# Shaping a minibinder around a loop tyrosine

A tyrosine in a surface loop was the landmark of this site on a putative phosphothreonine lyase domain-containing protein from Streptomyces. The binder was an 84-residue helical miniprotein. All structures and binding outcomes here were computed rather than measured.

Target sequence: MPPTADGPASRAGLPPPKGLGWTDRVRAPERLDEGLDEFGNRVTGKWMPKGIDQDLWERIRGATIEGDLGTQSKVLKDYTRACVYTRDYRDLDDLRRILTALRKLGVRGWIDYKRDCDTARSLYGRGALYWHAPPGTVAIDVPPWSVGREMDREALNGSS

Starting binder: MKISVDEFFERLKKIIKENNFSEEIIKIYLSTKKDVKEKLKSGKASKKEIQEKLMLLLRNVAHQVPDDKRMEELEKLQELVLSS

Computed backbone of the complex, before any changes:
Amino acid sequence: MPPTADGPASRAGLPPPKGLGWTDRVRAPERLDEGLDEFGNRVTGKWMPKGIDQDLWERIRGATIEGDLGTQSKVLKDYTRACVYTRDYRDLDDLRRILTALRKLGVRGWIDYKRDCDTARSLYGRGALYWHAPPGTVAIDVPPWSVGREMDREALNGSS
Amino acid sequence: MKISVDEFFERLKKIIKENNFSEEIIKIYLSTKKDVKEKLKSGKASKKEIQEKLMLLLRNVAHQVPDDKRMEELEKLQELVLSS
């Protein structure tokens, strides 16, 4: 296992990394309506498995199509990261159901969760994460520094 | 490459700054920029080696991007870096 999950290959002569972009998008059998939260934000979001490979992606893909995961899934062209979309970031029972299914499929490390509204706010990186799940668990914890929550509180106070 | 090294870093800097990317990505951006500039000044790295470093940086940024819009912006930069 390489010491850095997303680092370049360390040996000379290896081919360059594959191209950027998302590939292999799939949807669950039923479509779910989008809603808004009390701040007017879209309630959808996604678990973002990392450190995966094509075999694990194929299992995620199949489970999504069968309706056993979230509403939609997609993967990077290099198959190392995926998004597993959920209908409502506030529905912890549903989020935990999906998280449990991901663990059963073999996703073992940290799994971060990002709301679609945080992406719409152009927030990226660790501070933009709304939930996260420690390795091997189905616990859903608050990341230590969640900028999106701070922005929601500011919007409620009328500071925006 | 159909983009200069300087222009590549300016465009990527704008994307990173305008979209509140993490401190980790900012550090990787700065480290890569320093390394590439030093290698260009010294003449020790081939054009292919420079391309590989720029592509690695783009890949690190892309790994934090779940949306299509920012990914498309990064893909456009990739095309310019890989163009002959």
């Amino acid at each position: 296992m390489p010491p850095t999950a997303d680092g370049p290959a360390s040996r000379a002569g290896l081919p360059p990394p594959k191209g950027l972009g998302w590939t292999d998008r799939v949807r669950a059998p039923e479509r779910l309506d989008e809603g808004l939260d009390e701040f007017g934000n879209r309630v959808t979001g996604k678990w973002m498995p990392k450190g995966i490979d094509q075999d694990l992606w194929e299992r995620i893909r199949g489970a999504t199509i069968e309706g056993d995961l979230g509403t939609q899934s997609k993967v990077l062209k290099d198959y190392t990261r995926a998004c597993v979309y959920t209908r409502d970031y506030r529905d912890l029972d549903d989020l935990r159901r999906i998280l449990t299914a991901l663990r059963k499929l073999g996703v073992r490390g940290w799994i971060d969760y990002k709301r679609d509204c945080d992406t719409a706010r152009s927030l990226y990186g660790r501070g933009a994460l709304y939930w996260h799940a420690p390795p091997g668990t189905v616990a859903i914890d608050v990341p230590p520094w969640s900028v999106g929550r701070e922005m929601d509180r500011e919007a409620l106070n009328g500071s925006s | 490459m159909k983009i200069s090294v300087d222009e590549f870093f300016e465009r990527l800097k704008k994307i990173i700054k305008e979209n509140n990317f993490s401190e980790e990505i900012i550090k990787i951006y700065l480290s890569t920029k320093k390394d590439v500039k030093e290698k260009l000044k010294s003449g020790k790295a081939s054009k292919k080696e420079i391309q590989e470093k720029l592509m690695l940086l783009l890949r690190n940024v892309a790994h934090q991007v779940p949306d299509d819009k920012r990914m498309e912006e990064l893909e456009k930069l990739q095309e310019l870096v890989l163009s002959s």

In the starting model, two binder loops met at that tyrosine, the target's Tyr124. One carried Asn19 and Phe21, and the other ran from Val65 to Asp67. The binder's third and fourth helices lay against target residues including Leu20 and Trp22. This design served as the first lead.

## 1. L56G + R59Q + E75M

L56G + R59Q + E75M was a large loss for predicted binding. In the lead, Arg59 on helix 3 formed a salt bridge with target Asp78, Glu75 on helix 4 rested on target Leu20, and Leu56 had no consistent contact. The variant could not be placed reliably, so the cause remained open, though glycine may have destabilized helix 3.

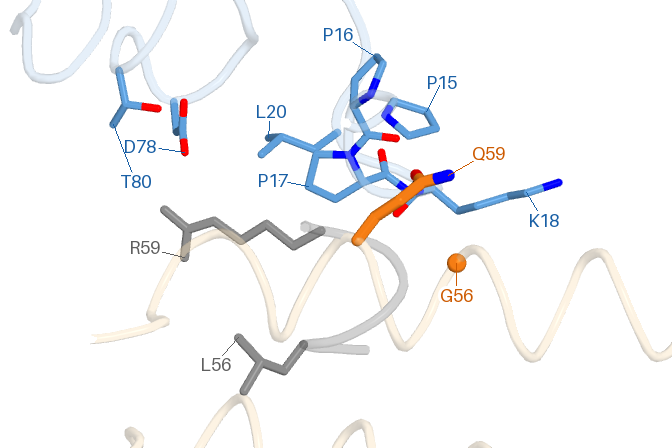
R59Q and L56G near target Pro17, Leu20 and Asp78, with old side chains gray, new ones orange and target residues blue. Only one of the repeated predictions is pictured each time, with dashes for its possible hydrogen bonds; some don't hold up in repeat predictions, and the text doesn't count them.

## 2. F21Y + L58I

Against the current lead, the predicted binding of F21Y + L58I was judged far worse. The binder's Phe21 had leaned on target Tyr124, while Leu58 on helix 3 grazed target Leu20. An added hydroxyl and a shifted methyl branch were small changes, yet together they left no dependable binding pose.

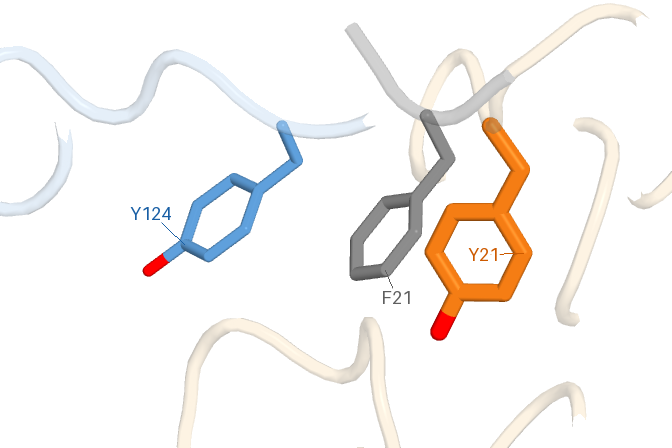
F21Y beside target Tyr124.

## 3. N19Y + R70K

With N19Y + R70K, modelled recognition of the target was poorer. Binder Lys70, like the arginine before it, hydrogen-bonded to target Ser122 and touched Tyr124. Binder Tyr19 lay against both but lacked asparagine's hydrogen bond to Ser122. That loss may have outweighed new backbone hydrogen bonds from binder Val65 and Pro66 to target Trp22.

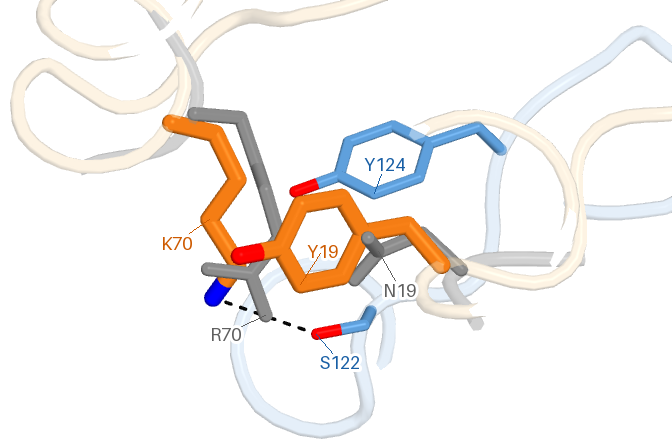
N19Y and R70K with target Ser122 and Tyr124.

## 4. L58D + R59M + N60G

After L58D + R59M + N60G, the binder was expected to bind much more loosely. No convincing complex emerged. On helix 3, aspartate put a charge where leucine had brushed target Leu20, methionine could not form the salt bridge to target Asp78, and flexible glycine replaced an asparagine with no steady target partner. Any of these could have contributed.

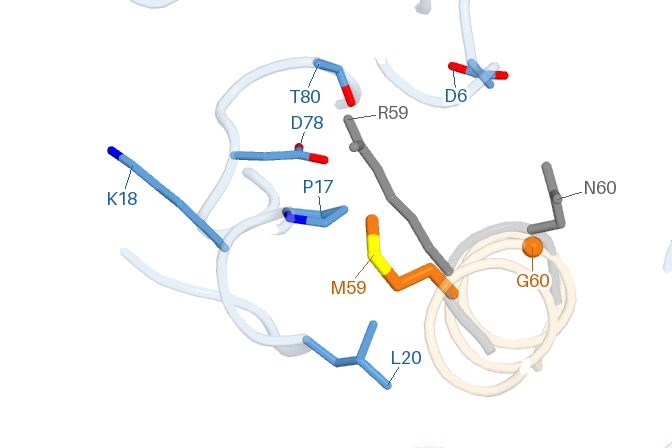
R59M and N60G, overlaid on the earlier pose, near target Pro17, Leu20 and Asp78.

## 5. P66H + E75A

In P66H + E75A, the binder's computed hold on the target was far weaker. Its Pro66 had nestled among target Lys46, Met48 and Tyr124, and its Glu75 had covered target Leu20. Losing both proline's rigidity and glutamate's reach may have been costly, but the pose was too uncertain to tell.

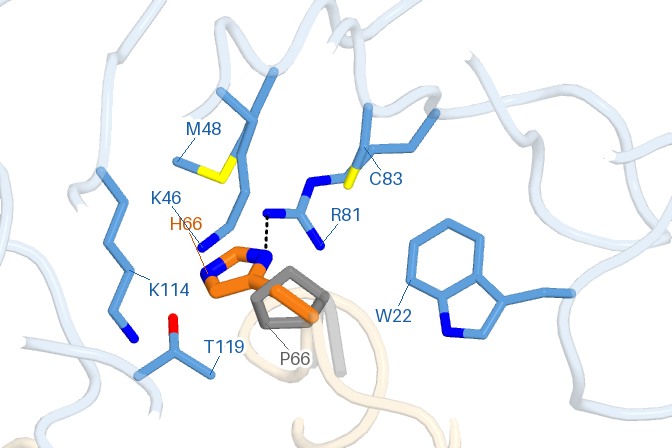
P66H among target Trp22, Lys46, Met48 and Lys114.

## 6. N19E + L74D

The predicted effect of N19E + L74D was a large reduction in binding. Binder Asn19 had hydrogen-bonded to target Ser122, whereas Leu74 only skimmed target Leu20. Aspartate, charged and a poor helix former, might have unsettled helix 4, although there was no trustworthy complex to inspect.

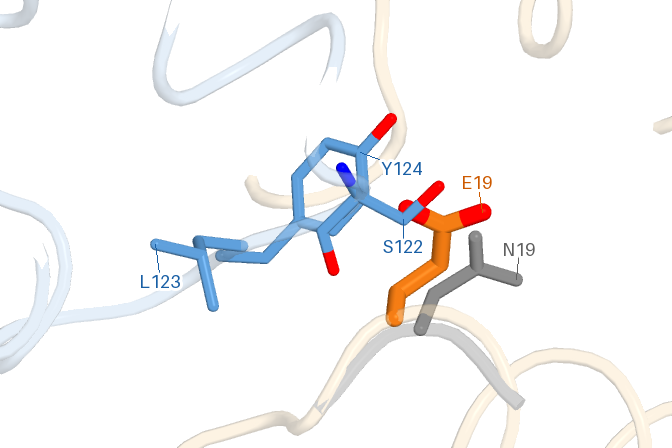
N19E, overlaid on the earlier pose, beside target Ser122, Leu123 and Tyr124.

## 7. L58I + P66A + E75Q

L58I + P66A + E75Q was a heavy loss for modelled binding. It altered two binder residues beside target Leu20 and removed the proline ring that had met target Lys46, Met48 and Tyr124. The binder found no reliable position, and the three effects could not be separated.

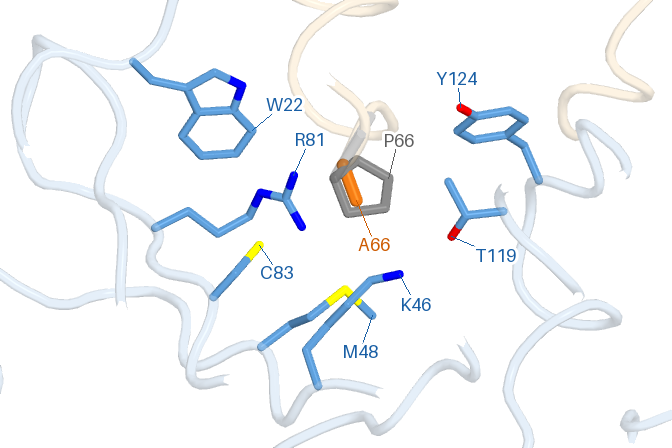
P66A near target Lys46, Met48 and Tyr124.

## 8. N20H + P66H

Compared with the current lead, N20H + P66H was judged worse in predicted binding. Binder His66 kept proline's contacts and also reached target Lys114, so a larger residue could fit there. However, binder His20 gave up asparagine's packing against target Leu123, and binder Arg70 lost its hydrogen bond to target Ser122. A looser fit along that target loop was a plausible cause.

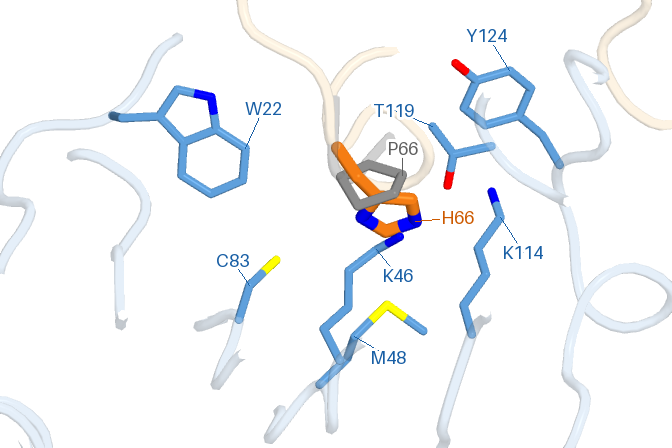
P66H with target Lys46, Met48, Lys114 and Tyr124.

## 9. S22H + R59H

In S22H + R59H, computed recognition of the target was much poorer. The binder's small Ser22 had sat against target Gly125, where a ring might have been crowded. At binder position 59, the shorter, mostly neutral histidine was unlikely to reproduce the salt bridge to target Asp78. Neither idea could be checked without a credible pose.

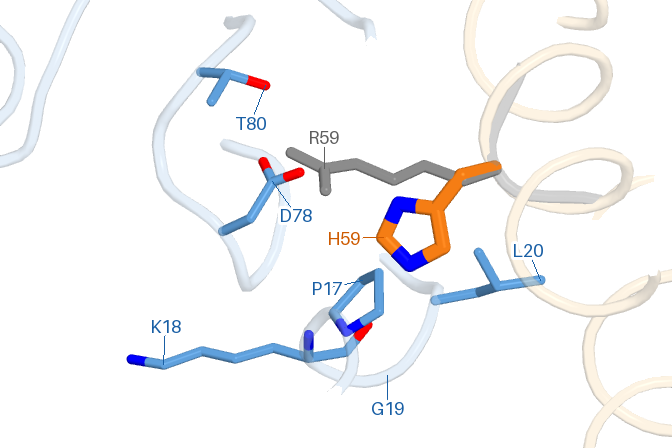
R59H, overlaid on the earlier pose, near target Pro17 and Asp78.

## 10. F21L + R70A

After F21L + R70A, the binder was predicted to bind far more loosely. Its Phe21 and Arg70 had both pressed against target Tyr124, and the arginine had also bonded to target Ser122. Removing their flat groups probably left the tyrosine less well supported, though the variant's placement was unresolved.

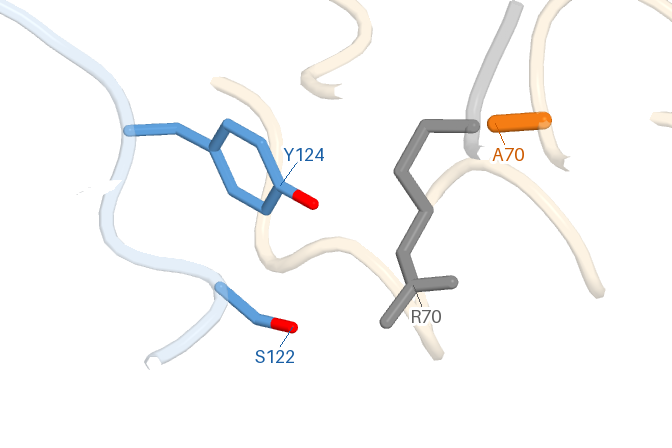
R70A beside target Ser122 and Tyr124.

## 11. P66D + Q78E

In P66D + Q78E, the binder's predicted hold was far stronger, and this variant became the current lead. Binder Asp66 formed salt bridges with target Lys46 and Lys114 and a hydrogen bond to Thr119, while keeping the backbone bond to target Lys74. It gave up proline's packing against target Met48 and Tyr124. On helix 4, Glu78 behaved as glutamine had, touching target Gly19 and Leu20 and bonding to the latter's backbone.

Elsewhere, binder Asp67 gained a backbone hydrogen bond to target Trp22, while binder Ala62, Gln64 and Val65 lost contacts. Placing a carboxylate between two lysines was the likeliest explanation for the gain, although neither replacement was tested alone.

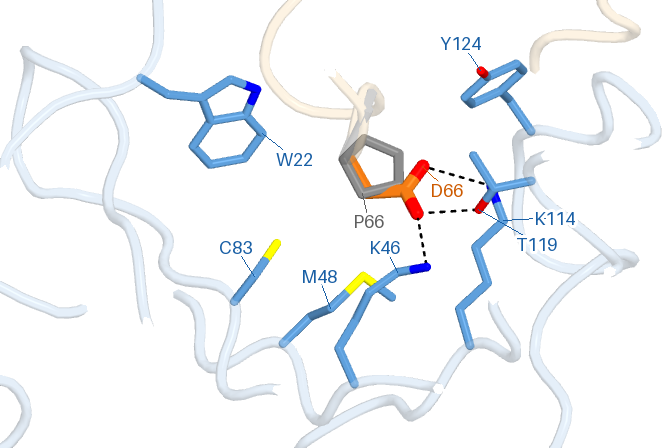
P66D among target Lys46, Lys114 and Thr119.

## 12. N20R + K33E + R59Q

The effect of N20R + K33E + R59Q on predicted binding was an improvement, and all three were carried into the current lead. Binder Asn20 had by now only brushed the target. Arg20 lay against target Leu123 and made backbone-to-backbone hydrogen bonds with Ser122 and Tyr124, suggesting that the two loops had settled together.

Position 33 on helix 2 had no lasting contact before or after. Binder Arg59 had already lost its salt bridge in the preceding lead, so glutamine there may have cost little.

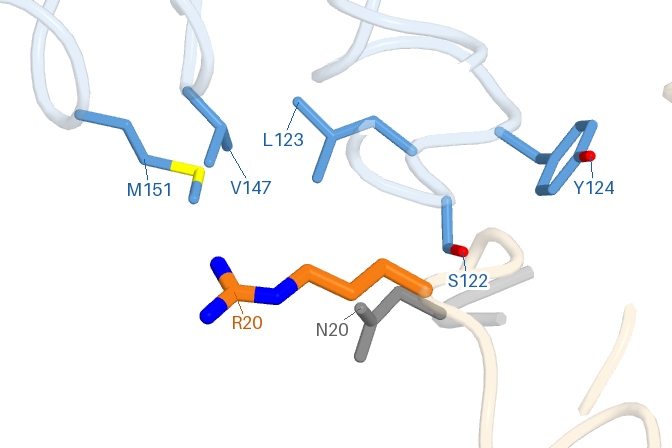
N20R with target Ser122, Leu123, Tyr124, Val147 and Met151.

## 13. F21S + V65L + D66Y

F21S + V65L + D66Y was a major loss for computed binding. Tyrosine at binder position 66 had no charge to offer target Lys46 and Lys114, and serine at 21 had no ring for target Tyr124. Binder Val65 had made only glancing contacts. The first two changes were thus the natural suspects, but no well-defined complex was available to confirm it.

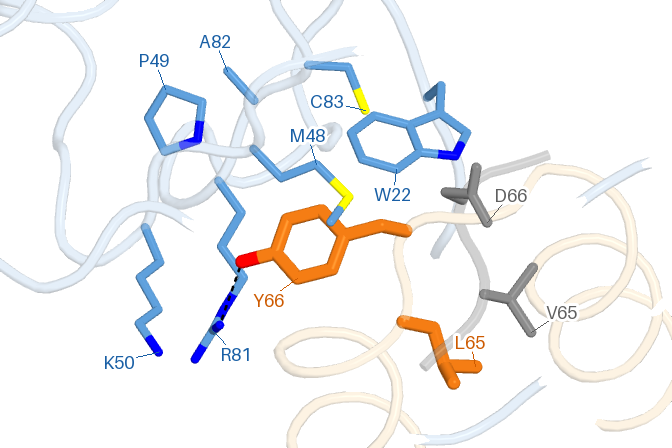
D66Y and V65L near target Trp22, Met48 and Arg81.

## 14. L30E + M55I

The predicted binding of L30E + M55I was judged about equivalent to that of the current lead, which was retained. Neither position, on helices 2 and 3 respectively, steadily touched the target before or after, which probably explained the tolerance. Binder Glu75 picked up target Gly21, while binder Leu58 slipped off target Leu20.

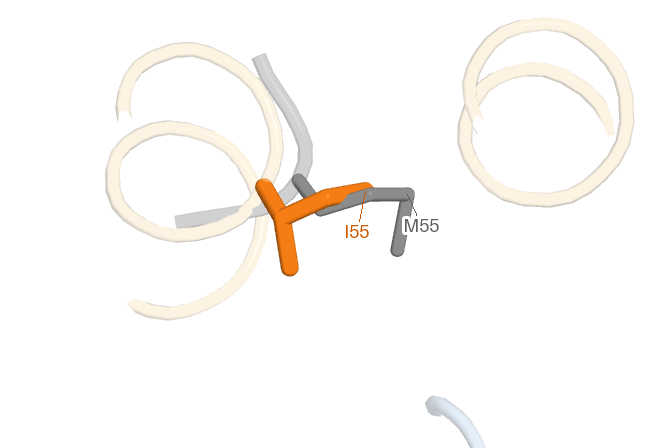
M55I, with no target residue near enough to draw.

## 15. R20K + M71I

With R20K + M71I, modelled recognition was far poorer. Binder Lys20 preserved arginine's contacts. On helix 4, Met71 had spanned target Gly21 and Trp22, but the shorter, branched isoleucine reached only Gly21. Binder Leu58 and His63 also lost packing against target Leu20 and Leu76, respectively. Weaker nonpolar packing seemed to outweigh the new contacts, which included a salt bridge from binder Glu75 to target Lys77.

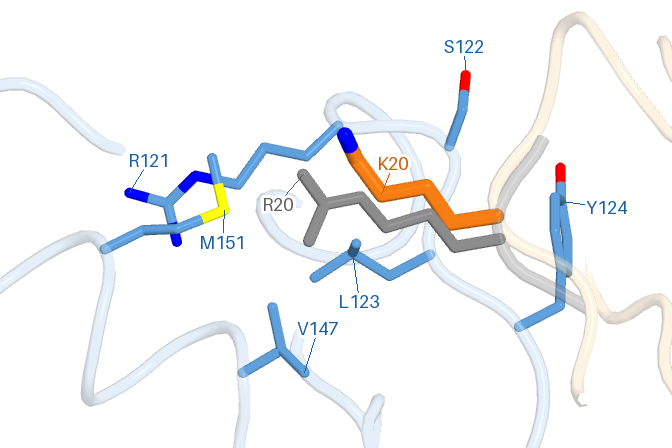
R20K beside target Ser122, Leu123 and Tyr124.

## 16. D66E + E75K

After D66E + E75K, the binder was expected to bind much more loosely. Yet its Glu66 retained the salt bridges and hydrogen bonds of aspartate, and its Lys75 still rested on target Leu20, although binder Leu58 no longer did. The contacts did not explain so large a drop. Extra length at 66 or reversed charge at 75 may have mattered.

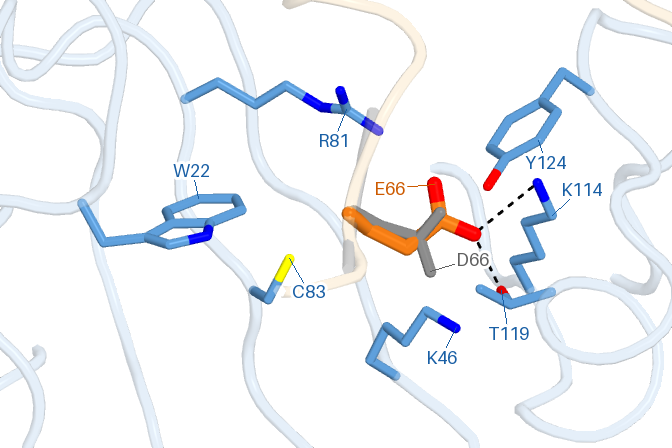
D66E among target Lys46, Lys114 and Thr119.

## 17. F21N + R70E

In F21N + R70E, the binder's predicted hold was weaker. Its Asn21 scarcely reached target Tyr124, and its Glu70 traded arginine's packing and hydrogen bond with that tyrosine for a bond to target Ser122. Binder Asn19 lost its own bond to Ser122, and binder Arg20 left target Leu123. A new contact from binder Ser22 to the tyrosine apparently did not compensate.

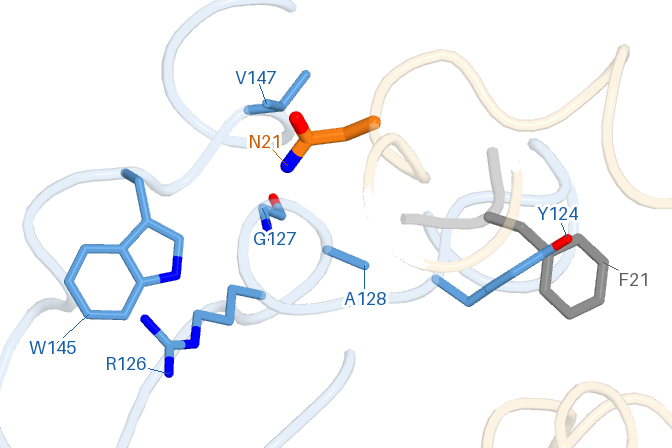
F21N, with the earlier binder overlaid on the new pose, near target Tyr124 and Arg126.

## What this target wanted

The best design overall was variant 12, carrying N20R + K33E + R59Q + P66D + Q78E. Its interface was modelled with confidence, and its predicted binding was far better than the starting design's.

Final binder: MKISVDEFFERLKKIIKENRFSEEIIKIYLSTEKDVKEKLKSGKASKKEIQEKLMLLLQNVAHQVDDDKRMEELEKLEELVLSS

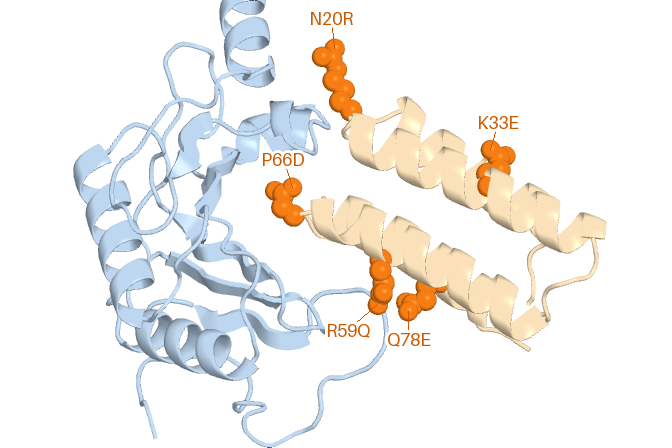
The final complex, with the target pale blue, the binder pale orange and side chains that differ from the start as orange spheres.

Because replacements always came in groups, each position's preference remained an inference. The predictions favored a run of short acidic side chains on the binder: Asp66 for target Lys46, Lys114 and Thr119, Asp67 for target Tyr124, and Asp68 for target Arg25 and Lys74.

Around the target's tyrosine loop, they favored a binder with a hydrogen-bonding Asn19, backbone pairing at Arg20, an aromatic Phe21 and a long Arg70. Along target Gly19 to Trp22, they favored the binder's nonpolar Leu58 and flexible Met71, with Glu75 and Glu78 lying against the same stretch.

Binder positions 30, 33 and 55, away from the interface, tolerated change. The predictions disfavored combinations that put a ring at binder position 66, replaced Phe21 or Glu75, shortened Met71, or introduced glycine or aspartate into the contacting helices.